Interviewer: The target is the divalent cation tolerance protein from Polynucleobacter: MQYEPIIVQFSAPSTEVAESIGTHLLHEKMIACVHISSPVKSIYHWEGEVEQSTECIVQAKTFSIFWAPIEAKILELHPYSVPEILALPIRDISHYYYVWMIQEIIEKGNN

The starting minibinder is: SDEELLLRRARRYFRRDPEIAEILSLQKDRESALRLVVAFLYGAAYRAGDEELGRAASAVSRELWTGEASPEERQELYRRLAEALDRFAERN

Predicted structure:
Amino acid sequence: MQYEPIIVQFSAPSTEVAESIGTHLLHEKMIACVHISSPVKSIYHWEGEVEQSTECIVQAKTFSIFWAPIEAKILELHPYSVPEILALPIRDISHYYYVWMIQEIIEKGNN
Amino acid sequence: SDEELLLRRARRYFRRDPEIAEILSLQKDRESALRLVVAFLYGAAYRAGDEELGRAASAVSRELWTGEASPEERQELYRRLAEALDRFAERN
Repeated sequence: MQYEPIIVQFSAPSTEVAESIGTHLLHEKMIACVHISSPVKSIYHWEGEVEQSTECIVQAKTFSIFWAPIEAKILELHPYSVPEILALPIRDISHYYYVWMIQEIIEKGNN
Repeated sequence: SDEELLLRRARRYFRRDPEIAEILSLQKDRESALRLVVAFLYGAAYRAGDEELGRAASAVSRELWTGEASPEERQELYRRLAEALDRFAERN
């Protein structure tokens, strides 16, 4: 595949924040789609203790070439000073779904 | 127009990155090309820590999202981004 598909995953403190960030990325033609979870419990190490909070997991499908602008935009919009932002490689993807992603964010402009 | 000026300068700048150059060449309308140019310039500013380019790109990005600027304000935003890109290219 010429363009390498990835999932950009980040967490957000609420569905409102998740939707706001996801909508900006979609509008800027940087991602093909976004999935936002219902609230989940996050448990993690923080300043020598085990902490917990309620967050949403956000997954956006895109291509690796967009990583830098996506990371930059999430950091601009995210309320946390150190938000979790990950690139997850997609090893295999169904053919017509890959074509759809190409059409939406690489070649989209005539629709 | 200042949109066309920005596109011309951005296409020239991104010749150094074949993948970005290819993506930009595939865009068939001006708005799609502008959105991608602004996104890639914002990413470049972020990687370089260039605040002037970053602010200029963010302002155009916001205008593309809201559409609230007057025609004169819109032209100024694009001119400012094109000028910031020229200075950025000289530094990098």

Designer: All structures and outcomes here come from computation, not experiment.

Interviewer: Binder loop residue Q27 hydrogen-bonds to target K29 and the backbone of I106. Which way, if any, would Q27T move binding?

Designer: Downward, by prediction, so the start remains the current lead. The variant has no reliable placement. Threonine may be too short for those bonds.

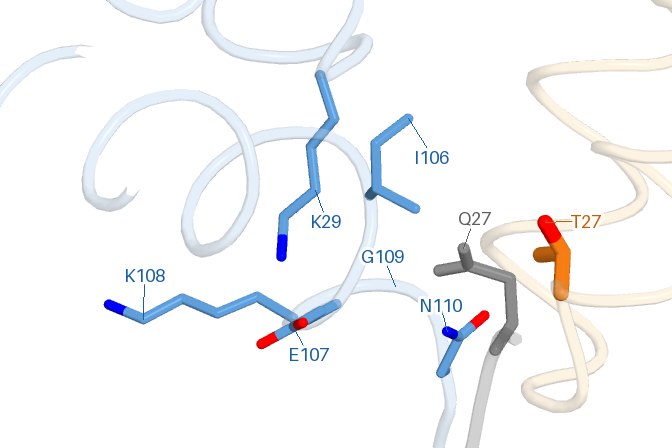
Q27T near target K29 and I106, with the old side chain gray, the new one orange and target residues blue. Throughout, dashed lines are the polar contacts of just the one model drawn; the text goes by what most predictions agree on, which may be fewer bonds.

Interviewer: L26, in the binder's second helix, touches target E107. R35, in its third, lies against and hydrogen-bonds to target H27. Should I worry about L26N with R35W?

Designer: Yes, predicted binding worsens sharply, leaving the pose uncertain. Tryptophan probably cannot reproduce arginine's bonds, though either substitution could be responsible.

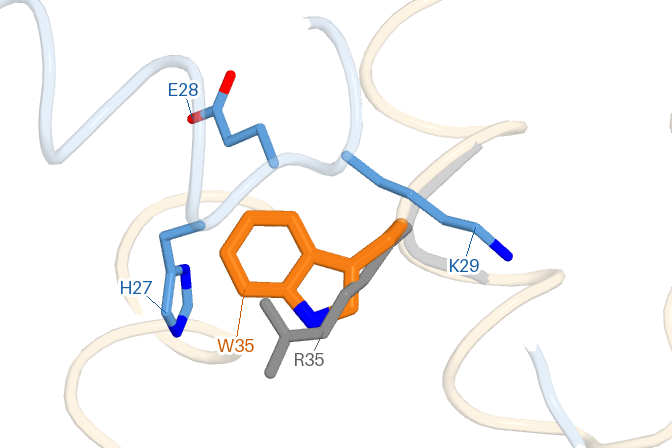
R35W overlaid on the earlier pose, near target H27, E28 and K29.

Interviewer: F40, in the third helix, rests on target I65 and F66. Is binding lost with F40V?

Designer: Yes, predicted binding falls steeply, with no dependable pose. Valine is likely too small to cover that hydrophobic patch.

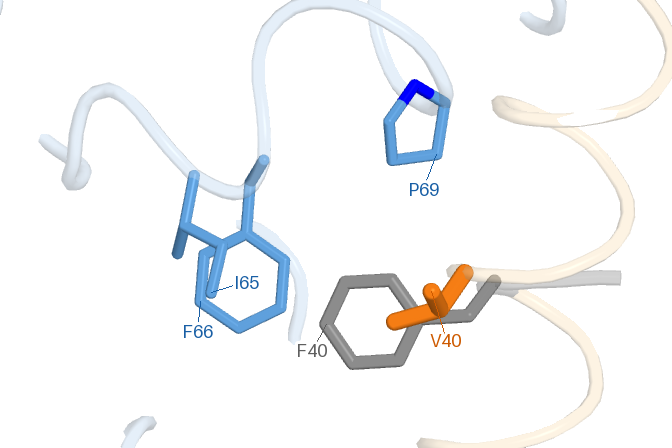
F40V near target I65, F66 and P69.

Interviewer: I23, in the second helix, contacts target Y3, I65 and I106. Where would I23P take binding?

Designer: Downward in the model, and the placement becomes unclear. Proline lacks a backbone hydrogen-bond donor and may distort this helix.

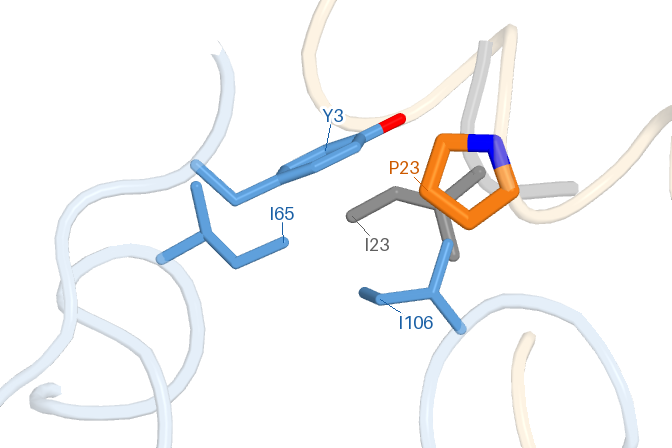
I23P near target Y3, I65 and I106.

Interviewer: Next, I23V comes with Y46H. Third-helix Y46 hydrogen-bonds to target E71 and touches A72 and L75. Might the pair wreck binding?

Designer: No, it should enhance it, and this becomes the current lead. V23 still meets target Y3 and I106, while H46 keeps the E71 bond and the A72 contact. Both smaller residues preserve key chemistry, but the contacts don't explain the gain or assign credit.

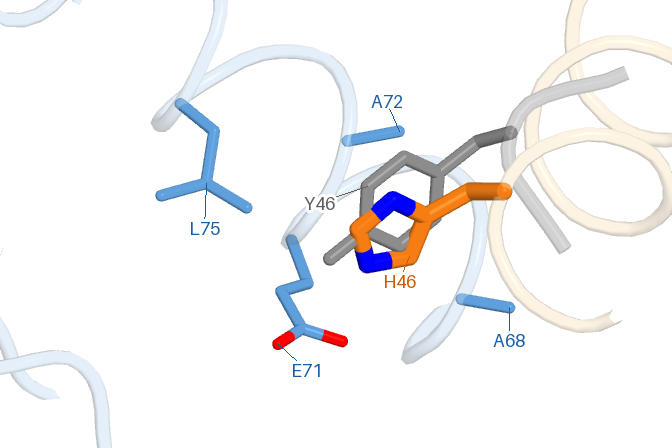
Y46H near target E71, A72 and L75.

Interviewer: Third-helix Y42 lies against target A72 and K73 and hydrogen-bonds to E76. Fourth-helix W65 covers target T23, H24 and H27. Do Y42Q and W65R cost binding?

Designer: No, predicted binding is roughly preserved, and the current lead stands. Q42 hydrogen-bonds to target K73 and E76. R65 touches only H24 and brings a positive charge near target K73. Gains and losses, including several elsewhere, may cancel.

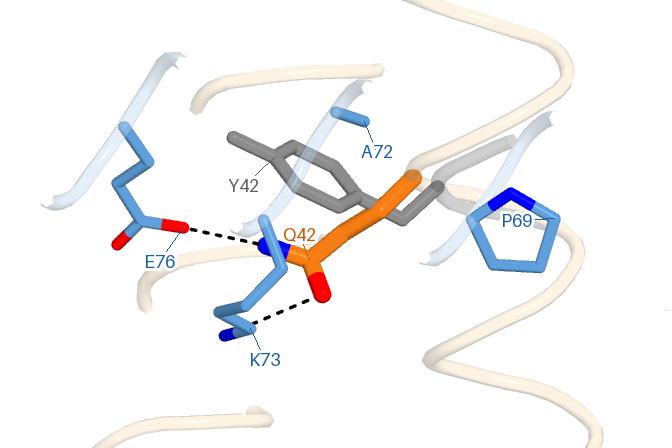
Y42Q near target A72, K73 and E76.

Interviewer: Second-helix E22 hydrogen-bonds to target Q2 and Y3, and Q27 to the I106 backbone. Which way do E22M and Q27W push binding?

Designer: Far downward, the model says, with no convincing pose. Methionine gives up the carboxylate and tryptophan may crowd the loop's contact site; either could matter.

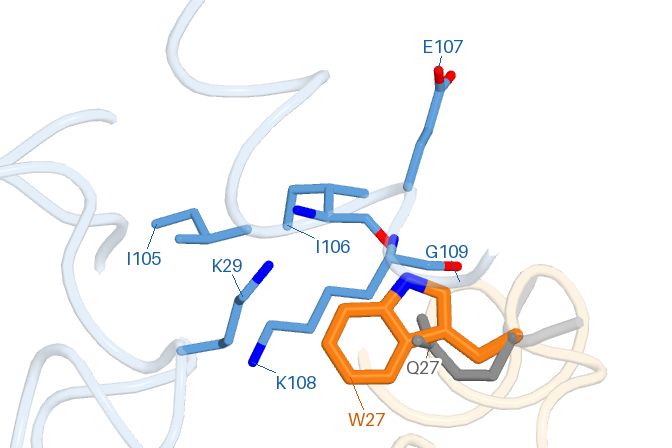
Q27W overlaid on the earlier pose, near target I106, E107 and K108.

Interviewer: L26 now only grazes target Y3, I106 and E107, and loop residue K28 has no consistent partner. Is L26Q with K28R cause for concern?

Designer: Yes, binding is predicted to worsen greatly, and no clear pose emerges. Such sparse starting contacts don't explain why.

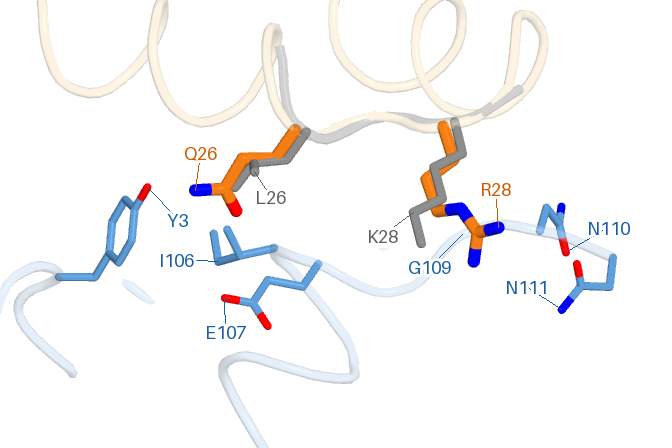
L26Q and K28R near target Y3, I106, E107 and N110.

Interviewer: W65 still covers target T23, H24 and H27. Is binding lost with W65F?

Designer: No, it is predicted to hold about level, so the current lead stays. F65 loses T23 but keeps both histidines, suggesting that a smaller ring can do much the same job.

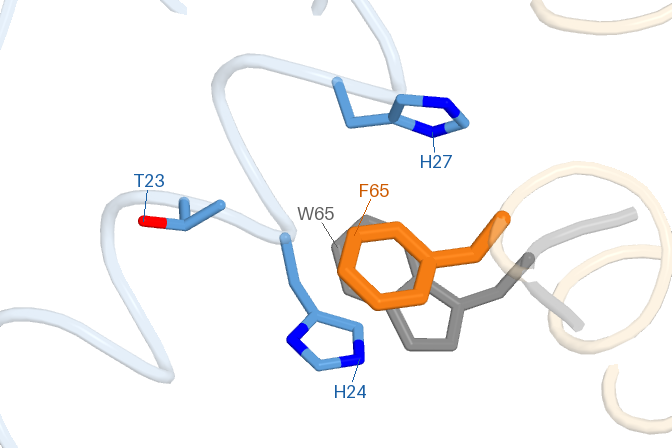
W65F near target T23, H24 and H27.

Interviewer: In the third helix, L36 touches target F66 and A39 touches target M30. In what direction would L36A with A39P move binding?

Designer: Upward, by prediction, and both carry forward. A36 meets target K108, and P39 touches M30 and P69. Binder Y42 switches its hydrogen bond from target E76 to E28 and also contacts M30. The pair may reseat the helix more snugly, though neither is tested alone.

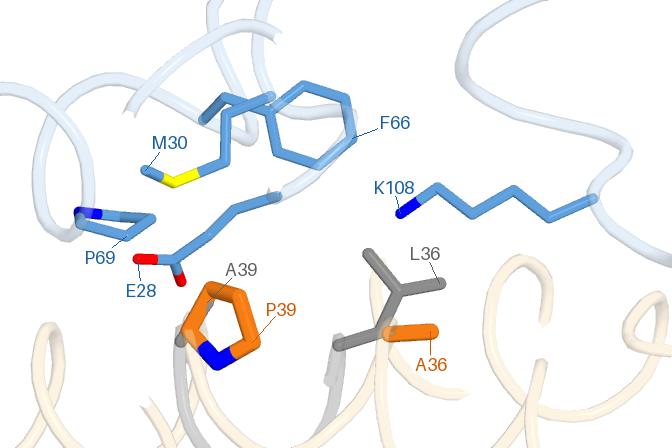
A39P and L36A near target M30, F66, P69 and K108.

Interviewer: Q27 bonds to target I106's backbone and touches K108, while W65 keeps its three partners. I'm worried about Q27D with W65L. Should I be?

Designer: Yes, expected binding drops heavily, and the pose is unresolved. Aspartate cannot donate a hydrogen bond as glutamine does, and leucine has no ring to lay against the histidines. Either may contribute.

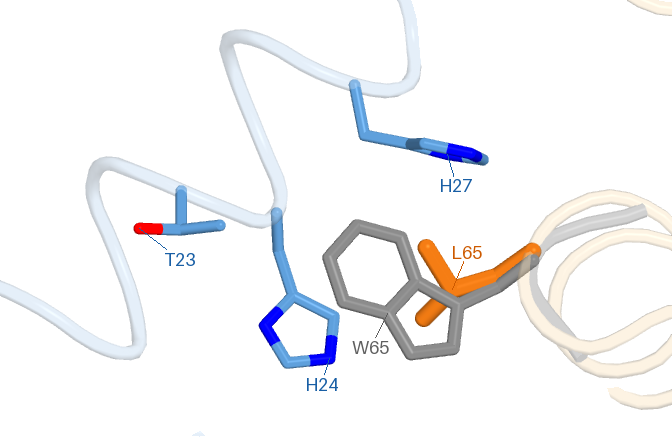
W65L overlaid on the earlier pose, near target T23, H24 and H27.

Interviewer: Loop residue D29 brushes target G109 and N110. Y42 hydrogen-bonds to target E28 and contacts M30, P69, A72 and K73. Does binding suffer with D29V and Y42F?

Designer: Yes, predicted binding declines sharply, without a trustworthy pose. Phenylalanine lacks the hydroxyl that bonds to E28, though valine might also upset the loop.

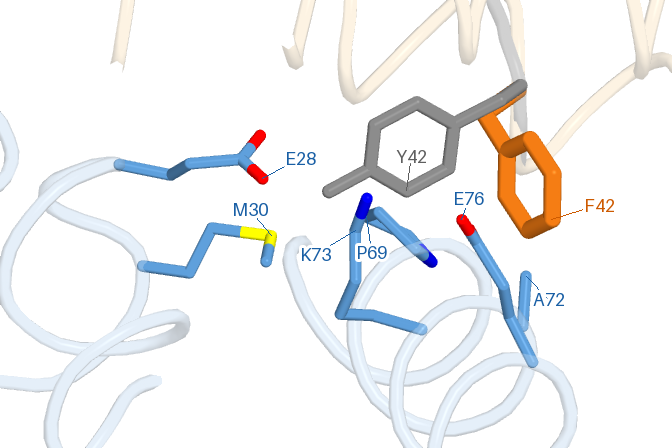
Y42F overlaid on the earlier pose, near target E28, M30 and K73.

Interviewer: P39 sits against target M30 and P69, near Y42's contacts. Where do P39G and Y42L send binding?

Designer: Far downward in the prediction. G39 hardly reaches either partner, and L42 keeps only target A72 and K73. Binder F40 picks up target P69, but that apparently cannot offset the lost packing and E28 bond.

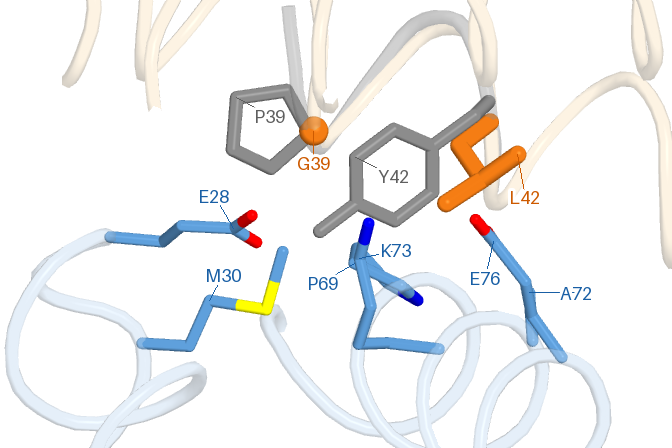
Y42L and P39G near target E28, M30, P69, A72 and K73.

Interviewer: In the current lead, W65 again rests on target T23, H24 and H27. Could W65F harm binding here?

Designer: No, it should enhance it, and F65 joins the current lead. This time the ring keeps all three partners. The intervening L36A and A39P may position it better, which would show how a substitution's value depends on its background.

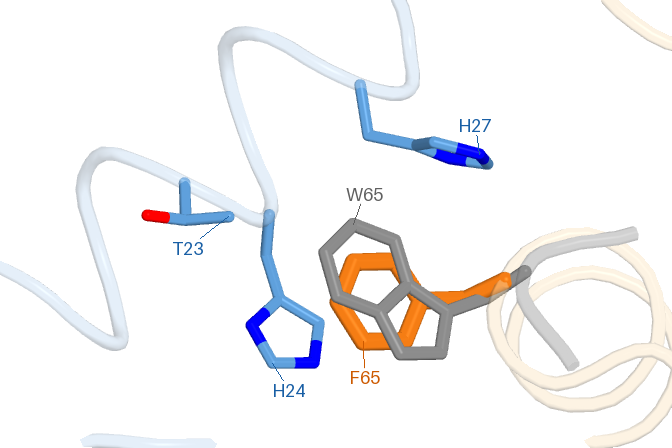
W65F near target T23, H24 and H27.

Interviewer: E22 hydrogen-bonds to target Q2 and Y3, and Q27 now to target N110. Is binding lost with E22D and Q27L?

Designer: Yes, modelled binding declines greatly. D22 scarcely reaches Q2 and Y3, and L27 only skims I106 and N110. Aspartate keeps the charge but seems too short, while leucine's side chain cannot hydrogen-bond. Their shares of the loss are unknown.

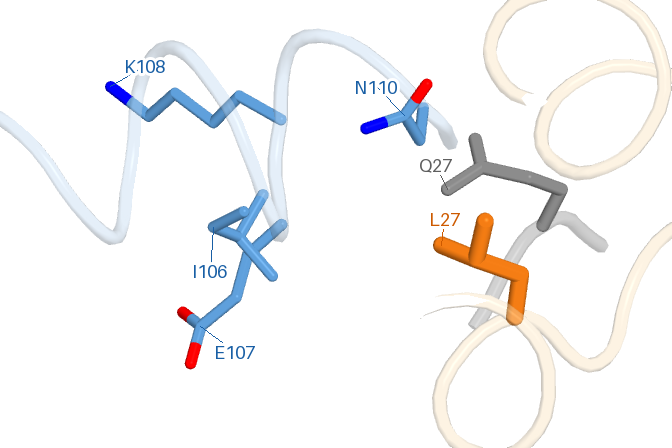
Q27L near target I106, K108 and N110.

Interviewer: Second-helix E19 lies against target Y3 and I65, and E22 keeps its two bonds. Which way would E19R with E22L move binding?

Designer: Steeply downward, by prediction, with no settled pose. Losing E22's bonds is a plausible cause, as is reversing the charge at 19.

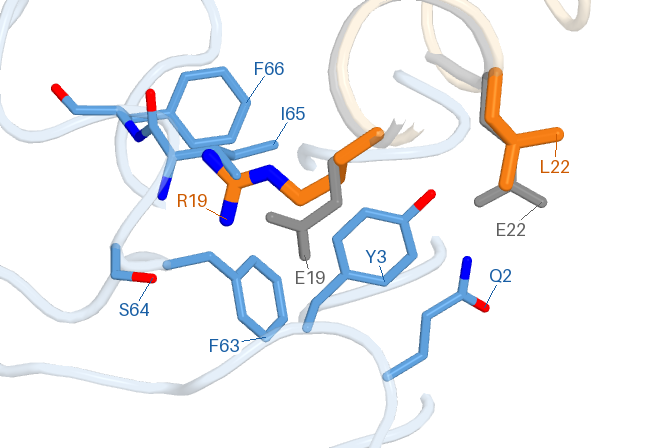
E19R and E22L overlaid on the earlier pose, near target Q2, Y3 and I65.

Interviewer: Which design is best overall?

Designer: The one carrying I23V, L36A, A39P, Y46H and W65F. It is predicted to bind far better than the start, with a confidently modelled interface: SDEELLLRRARRYFRRDPEIAEVLSLQKDRESALRAVVPFLYGAAHRAGDEELGRAASAVSRELFTGEASPEERQELYRRLAEALDRFAERN

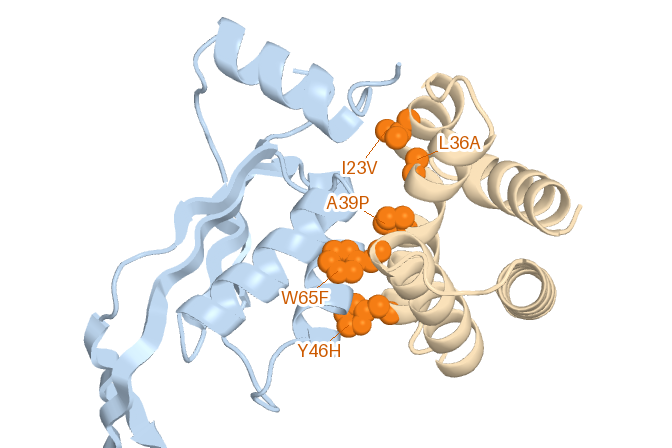
The final complex, with the target pale blue, the binder pale orange and side chains that differ from the start as orange spheres.

Interviewer: What does this target want from a binder?

Designer: The predictions favor an aromatic F40 on target I65 and F66, and F65 against target T23, H24 and H27. Smaller residues suit other spots: V23 on target I106, A36 by K108, and P39 against E28 and M30.

They also favor hydrogen-bonding side chains with enough reach: E22 to target Q2 and Y3, Q27 to N110, Y42 to E28, and H46 to E71. Binder S61 bonds to target E28 and K73 but is never varied.

The clearest things to avoid are valine at 40, proline at 23 and threonine at 27. Variants that replace E22 or L26, or make position 42 nonpolar, also fare badly in the predictions, although each carries a second substitution that may share the blame.